A tyrosine, set among methionines and leucines and ringed by acidic side chains, marked the binding site on troponin C, isoform 2, from Pancrustacea. A helical minibinder of 74 residues was mutated against this site.

Target sequence: MDNIDEDLTPEQIAVLQKAFNSFDHQKTGSIPTEMVADILRLMGQPFDRQILDELIDEVDEDKSGRLEFEEFVQLAAKFIVEEDDEAMQKELREAFRLYDKQGNGYIPTSCLKEILKELDDQLTEQELDIMIEEIDSDGSGTVDFDEFMEMMTGE

Starting binder: SAAERELRRLERLLEEFSGVEDDETLRRAKRFARIAIRKYEEYKESGDARTRAKALLYLYFAFQLLIEAAERAQ

Backbone model:
């Protein structure tokens, strides 16, 4: 398992395995190197194409134009941004302050509902209520930072 | 859908910032945009309301930060 440079979680490895398998339909054990860009895009990972091409050349030592899963993981690990690190938590705390302008430590669920409506005005009230219930499972009508963090980072 | 339209708009805005000097606001915006795109793709597979809400909220944050970054670039 190629966790030498980064400490990939089992969840991240599972996502990479699923993506790899979806492009390896015939179970050849490898994918074309050109598929790496599509996989990274599907995973929401931005990349510089020139940098990606250079790293592909480093990993594809036999110049087959194909990557086995271990080579793919090694390459992908360089582009996967750790989403549960301290920087993410700091960024989410700043985002929370956009809603909690008075610094009360809470966001009303009505505020969250307005934001969701703004982004997708075709949501029905029933769909909105379901979304809000997922966020505010105890029905308190407010979301503190810990609940907001769990909502934004949890599975 | 409206959300797919907003995600496409977000992707276009990110392309306009390619080559722009890195600052903290732009790095945050790009990070939230990546998460929004990923969560929306997960929602398309699962139909899960919580995942849809996450995608939309990350999308909102990415837009707010990109607007701030564009103002600073001018």
């Amino acid at each position: 398992m190629d966790n030498i440079d980064e400490d990939l979680t089992p969840e991240q490895i599972a996502v990479l395995q699923k993506a790899f398998n979806s492009f390896d339909h015939q179970k050849t054990g490898s994918i074309p190197t050109e598929m790496v860009a599509d996989i990274l895009r599907l995973m929401g990972q931005p990349f510089d194409r020139q940098i990606l091409d250079e790293l592909i050349d480093e990993v594809d030592e036999d110049k087959s134009g194909r990557l086995e899963f271990e080579e793919f993981v090694q390459l992908a690990a360089k582009f996967i941004v750790e989403e549960d690190d301290e920087a993410m938590q700091k960024e989410l705390r700043e985002a929370f302050r956009l809603y909690d302008k008075q610094g009360n430590g809470y966001i009303p669920t009505s505020c969250l509902k307005e934001i969701l409506k703004e982004l997708d005005d075709q949501l029905t009230e029933q769909e909105l209520d379901i979304m809000i219930e997922e966020i505010d499972s105890d029905g308190s009508g407010t979301v503190d930072f810990d609940e907001f963090m769990e909502m934004m980072t949890g599975e | 859908s409206a959300a797919e339209r907003e995600l496409r708009r977000l992707e276009r805005l990110l392309e306009e910032f390619s080559g722009v000097e890195d600052d903290e606001t732009l790095r945050r915006a790009k990070r939230f945009a990546r998460i929004a795109i990923r969560k929306y793709e997960e929602y398309k597979e699962s139909g899960d309301a919580r995942t849809r809400a996450k995608a939309l909220l990350y999308l909102y944050f990415a837009f707010q930060l990109l607007i701030e970054a564009a103002e600073r670039a001018q």

All structures and effects were computed, not measured, by comparing predicted interfaces. Each mutant was built on and compared with the reference, the best design up to that point.

## Mutant 1: R34K

Arg34, in binder helix 2, lay against the target's Gly44, Gln45, Pro46 and Val81. R34K had no predicted effect on binding. The lysine moved to target Lys78 and hydrogen-bonded to the Ala77 backbone, while binder Arg38 lost its salt bridge to target Glu83. These contacts appeared exchangeable.

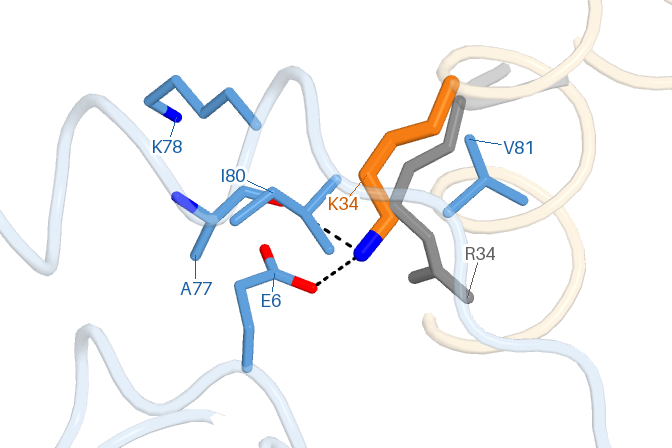
R34K near target Ala77, Lys78 and Val81, with the old side chain overlaid in gray, the new one orange and target residues blue. Dashes in these pictures mark polar contacts in a single prediction; the text follows the consensus of the predictions, so the two can differ.

## Mutant 2: R50V/A53E

In binder helix 3, Arg50 touched target Glu134 and hydrogen-bonded to the Glu150 backbone, and Ala53 met target Met131. With R50V/A53E introduced, predicted affinity was compromised. Val50 lost the hydrogen bond, and Glu53 lay among the target's Leu116, Met131 and Met151. Removing a positive charge beside acids or placing a carboxylate among nonpolar residues could each have been costly.

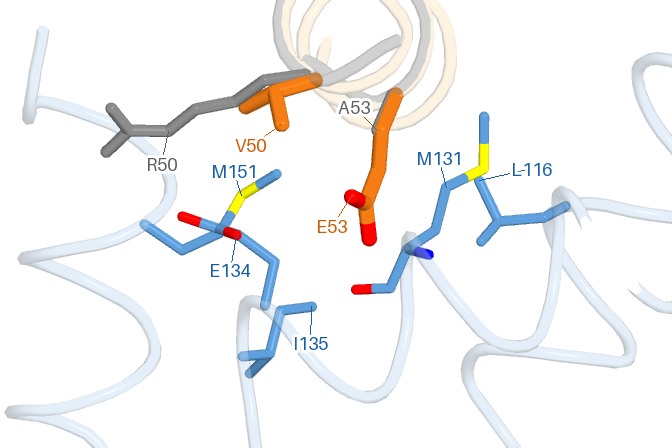
R50V/A53E with target Leu116, Met131, Glu134 and Met151.

## Mutant 3: E45Y/K54W

Binder Glu45 had no steady contact, whereas Lys54 rested on target Met151 and hydrogen-bonded to the Gly154 backbone. E45Y/K54W behaved as a severely compromised binder in the prediction. It could not be placed reliably, so the cause remained uncertain, although tryptophan cannot reproduce lysine's slender reach.

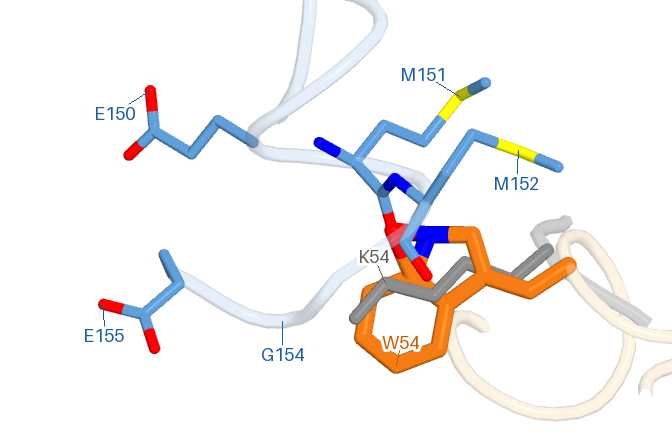
K54W with target Met151, Met152 and Gly154.

## Mutant 4: R38Q

Binder Arg38 formed a salt bridge with target Glu83. Adding R38Q was expected to make binding no different. The glutamine only grazed target Val15, suggesting that the ion pair had contributed little.

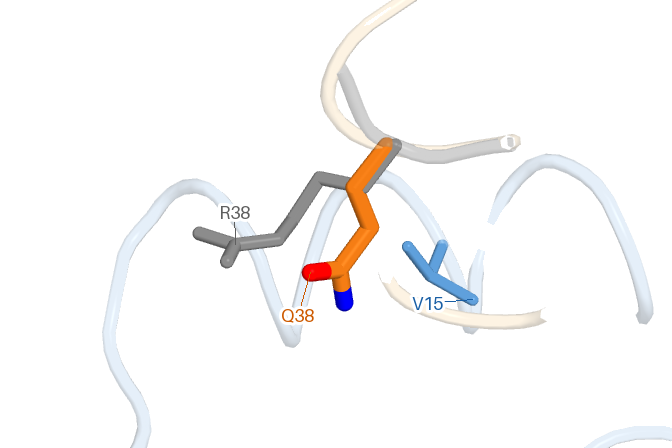
R38Q with target Val15.

## Mutant 5: K54S/L57W

Binder Lys54 engaged target Met151 and Gly154, and Leu57 nestled against the target's Leu116, Met151 and Met152. The K54S/L57W complex was predicted to hold less tightly than the reference. Its arrangement was uncertain; serine may have been too short, or tryptophan too bulky.

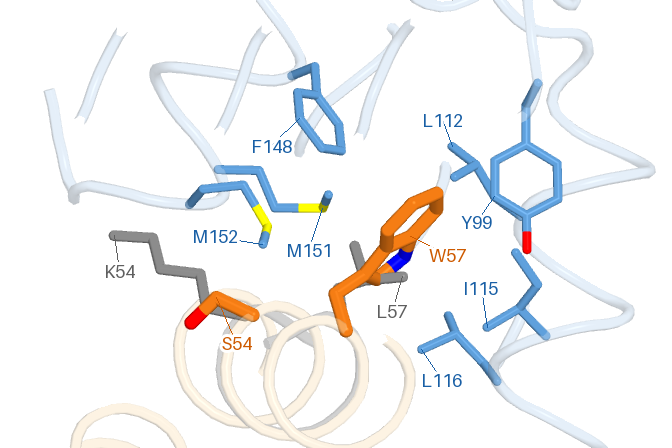
K54S/L57W with target Tyr99, Leu116, Met151 and Met152.

## Mutant 6: R34Y

Binder Arg34 covered the target's Gly44–Pro46 loop and Val81. Where R34Y was made, computed affinity was preserved. The tyrosine merely brushed target Gln45. Binder Arg31 replaced Arg38 as the partner of target Glu83, and binder Ile35 left target Met88, again suggesting an adaptable edge.

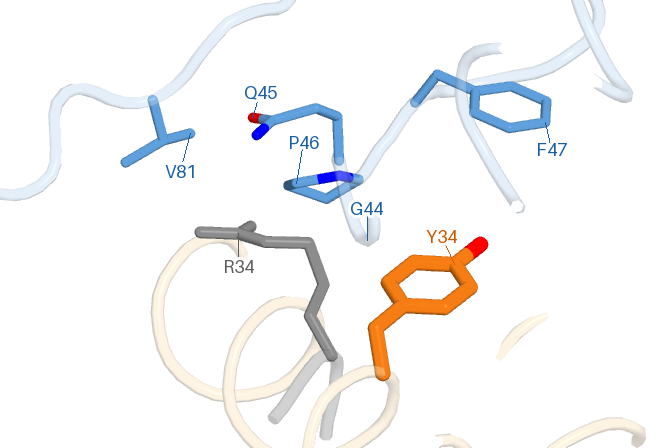
R34Y with target Gly44, Gln45, Pro46 and Val81.

## Mutant 7: R28Y/I35N

In binder helix 2, Arg28 leaned on target Glu91 and Ile35 on target Met88. R28Y/I35N weakened predicted binding. Tyr28 stayed against Glu91 and Asn35 hydrogen-bonded to target Glu83, but binder Tyr58 lost target Leu92. Reduced positive charge or poorer nonpolar packing may have been responsible.

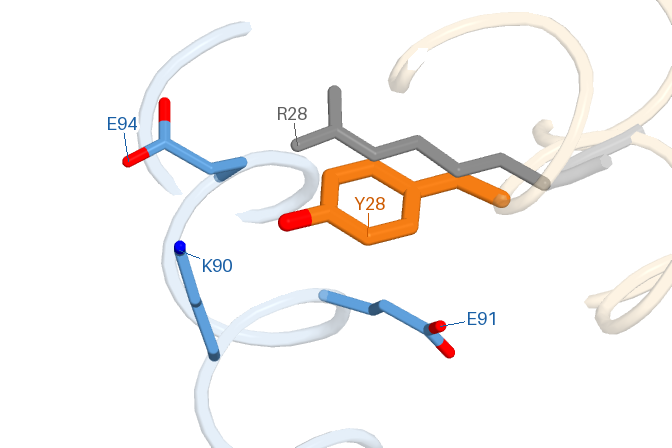
R28Y with target Lys90, Glu91 and Glu94.

## Mutant 8: L59K

Leu59, in binder helix 3, contacted target Leu119. Introduced into the binder, L59K gave a lower computed affinity. The lysine scarcely reached Leu119, and the binder shifted on the target. A new salt bridge from binder Arg28 to target Glu91 did not compensate, probably because a charge suited this nonpolar contact poorly.

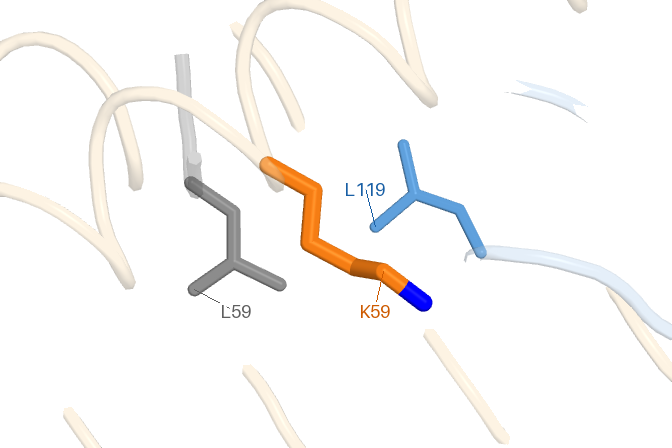
L59K with target Leu119.

## Mutant 9: L59M

The same contact, binder Leu59 against target Leu119, was altered by L59M. This mutant was modelled as equivalent to the reference. Methionine retained the contact, suggesting that nonpolar character mattered more here than exact shape.

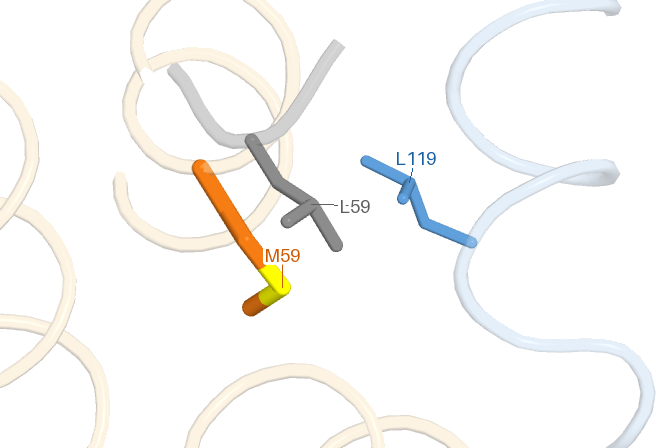
L59M with target Leu119.

## Mutant 10: R52K/A53L

Binder Arg52 formed salt bridges with target Asp120 and Glu127 and touched Leu123 and Met131; binder Ala53 also touched Met131. Adding R52K/A53L left expected binding unchanged. Lys52 kept only Asp120 and Met131. Leu53 spread across the target's Leu116, Met131, Ile135 and Met151, while binder Leu57 lost Leu116. Gains and losses may have cancelled. The room for leucine hinted that size alone was not the difficulty with Glu53.

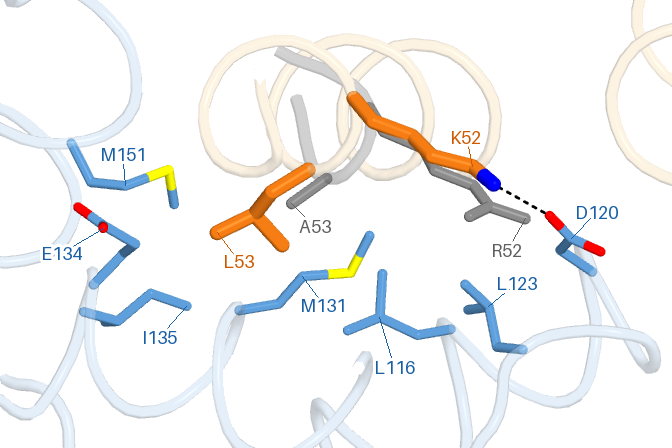
R52K/A53L with target Leu116, Asp120, Met131, Ile135 and Met151.

## Mutant 11: R50E/L56M

Binder Arg50 engaged target Glu134 and Glu150, and Leu56 sat against the target's Leu116, Leu119 and Asp120. The R50E/L56M complex was predicted to be far weaker than the reference. No dependable binding geometry emerged. Charge reversal beside the target's glutamates was a plausible cause, but the methionine could not be excluded.

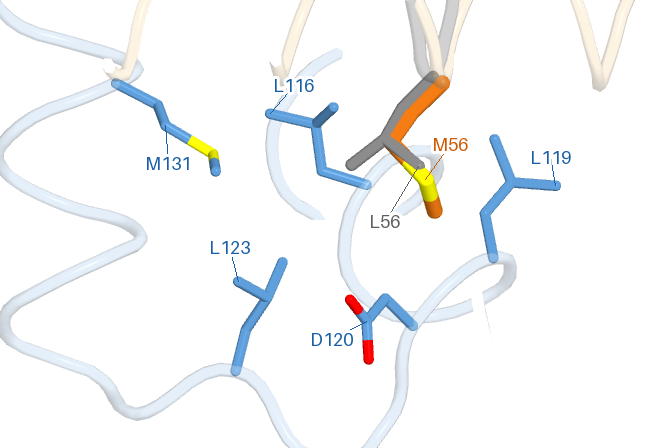
L56M, laid onto the reference pose, with target Leu116, Leu119 and Asp120.

## Mutant 12: R28K/E41M

Binder Arg28 lay on target Glu91, and binder Glu41 had no stable partner. With R28K/E41M, modelled affinity was preserved. Lys28 kept Glu91 and formed a salt bridge with target Glu94, while Met41 hardly touched target Leu42. Either basic residue seemed to suit this acidic patch.

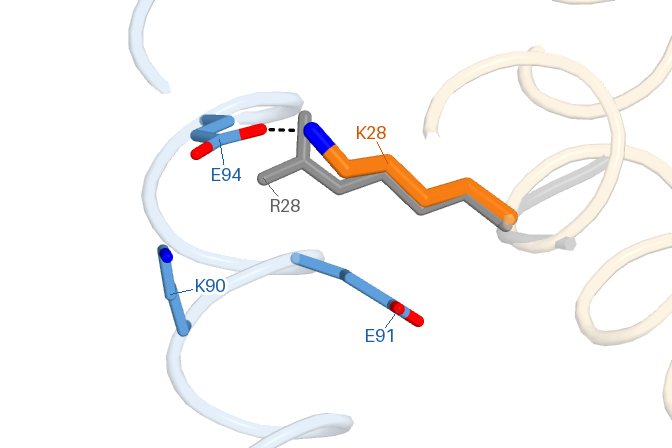
R28K with target Lys90, Glu91 and Glu94.

## Mutant 13: F32W/Y60I

Binder Phe32 packed against target Glu91 and Leu92, and binder Tyr60 against the target's Tyr99, Ile115 and Leu119. F32W/Y60I greatly weakened predicted binding. The complex could not be modelled with confidence. Enlarging one ring could have caused crowding, and removing the other could have left a gap.

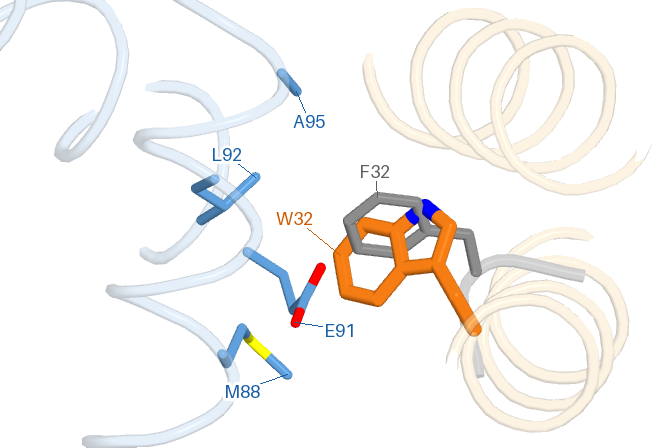
F32W with target Met88, Glu91, Leu92 and Ala95.

## Mutant 14: R31L/R50G

Binder Arg31 paired with target Glu91, touched Met88 and hydrogen-bonded to the Glu82 backbone; binder Arg50 engaged target Glu134 and Glu150. Introducing R31L/R50G compromised predicted affinity. Leu31 and Gly50 made only glancing contact with Met88 and Glu134, respectively, although binder Arg28 took over the Glu91 salt bridge. Every mutant lacking Arg50 had fared worse, which suggested a role for it, but each carried a second mutation.

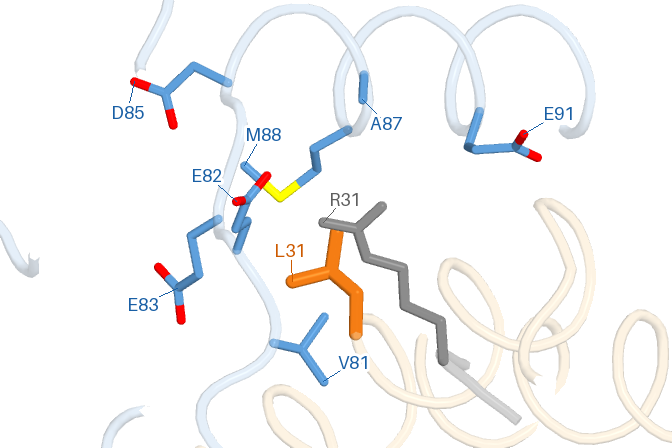
R31L with target Glu82, Met88 and Glu91.

## Mutant 15: K54R/L57K

Binder Lys54 and Leu57 both touched target Met151, with Leu57 also reaching Leu116 and Met152. K54R/L57K behaved as a much poorer binder in the model. Its placement was unreliable. Burying lysine among nonpolar residues was the likelier cause, although every mutant lacking Lys54 had also lost ground.

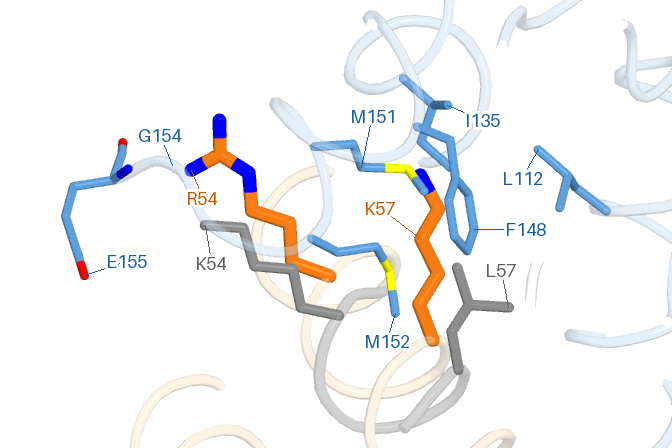
K54R/L57K, laid onto the reference pose, with target Phe148, Met151, Met152 and Gly154.

## Mutant 16: F61P

Phe61, in binder helix 3, contacted the target's Ala95, Tyr99, Phe148 and Met152. Adding F61P was predicted to make binding much tighter, and this mutant became the reference. Proline kept only Ala95 and Tyr99. Binder Arg50 gained target Met151, Lys54 gained Met152, and Arg28 replaced Arg31 in the Glu91 salt bridge, while binder Arg34 and Ile35 lost contacts.

These changes did not clearly explain so large a gain. Proline is small and tends to bend helices, so it may have let helix 3 seat differently.

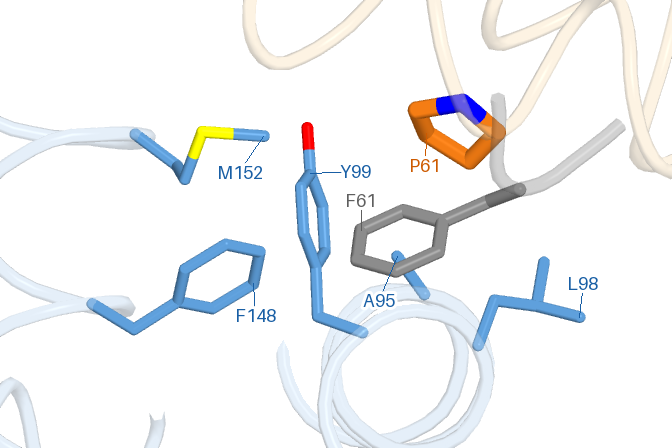
F61P with target Ala95, Tyr99, Phe148 and Met152.

## Mutant 17: S18D/R34L

In the new reference, neither Ser18 in binder helix 1 nor Arg34 held a steady contact. The S18D/R34L complex was predicted to be as tight as the reference, and the mutations were not kept. Leu34 reached target Met43, while Asp18 approached the like-charged target Asp38. The effects may have been small or offsetting.

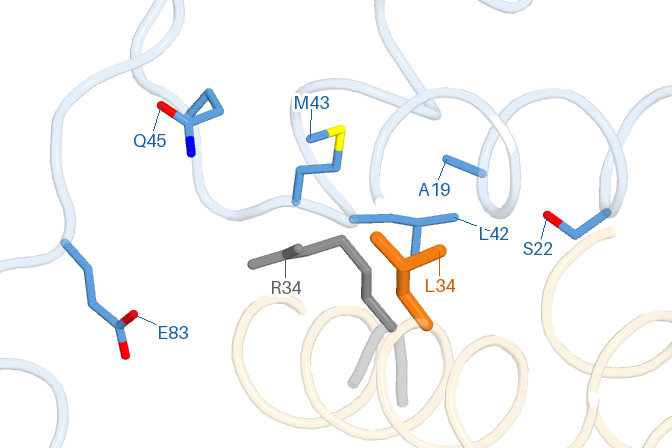
R34L with target Leu42, Met43 and Gln45.

## Mutant 18: A49L/E71R

In binder helix 3, Ala49 only skimmed target Ile130 and Met131, and Glu71 had no lasting contact. Where A49L/E71R was made, predicted affinity climbed, and both mutations were kept. Leu49 packed against the target's Glu127, Ile130 and Met131, while Arg71 remained without a partner. Binder Arg5 also gained a salt bridge to target Asp121. The leucine probably filled vacant space, but added positive charge near an acidic target may also have helped, and neither mutation was tested alone.

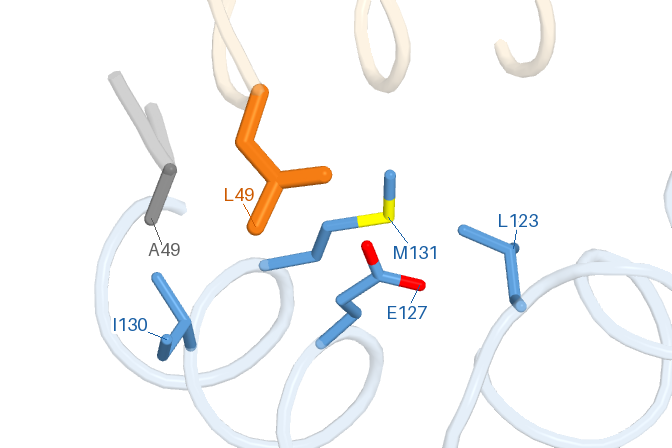
A49L with target Leu123, Glu127, Ile130 and Met131.

## The resulting design

The best design carried A49L/F61P/E71R. Its interface was modelled with confidence, and it was predicted to bind far better than the starting binder.

Final binder: SAAERELRRLERLLEEFSGVEDDETLRRAKRFARIAIRKYEEYKESGDLRTRAKALLYLYPAFQLLIEAARRAQ

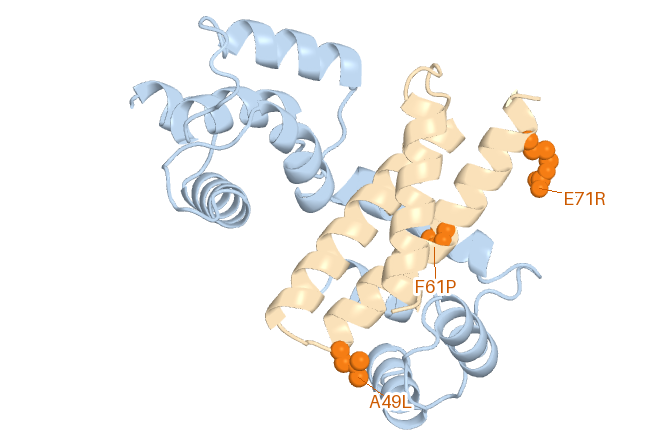
The final complex, with the target pale blue, the binder pale orange and the mutated side chains as orange spheres.

## What the predictions favored

Binder helix 3 carried the interface. The predictions favored nonpolar side chains at binder positions 49, 56, 57 and 59, facing the target's leucines, isoleucines and methionines, with alanine or leucine at 53. Binder Tyr58 covered target Met88, Leu92 and Met152, and binder Tyr60 met target Tyr99 and Ile115. At position 61, also against Tyr99, proline was strongly preferred to phenylalanine.

Around this core, the models favored basic binder residues: Arg50 by target Glu134, arginine or lysine at 52 by Asp120, Lys54 by the Gly154 backbone, and positive charge at 28 by Glu91 and Glu94. Binder positions 34 and 38 were permissive.

The predictions argued against charge within the nonpolar face, most directly at binder position 59 and, from paired mutations only, at 53 and 57. With the same caveat, they disfavored removing Arg50 or Tyr60 and placing tryptophan at 32, 54 or 57.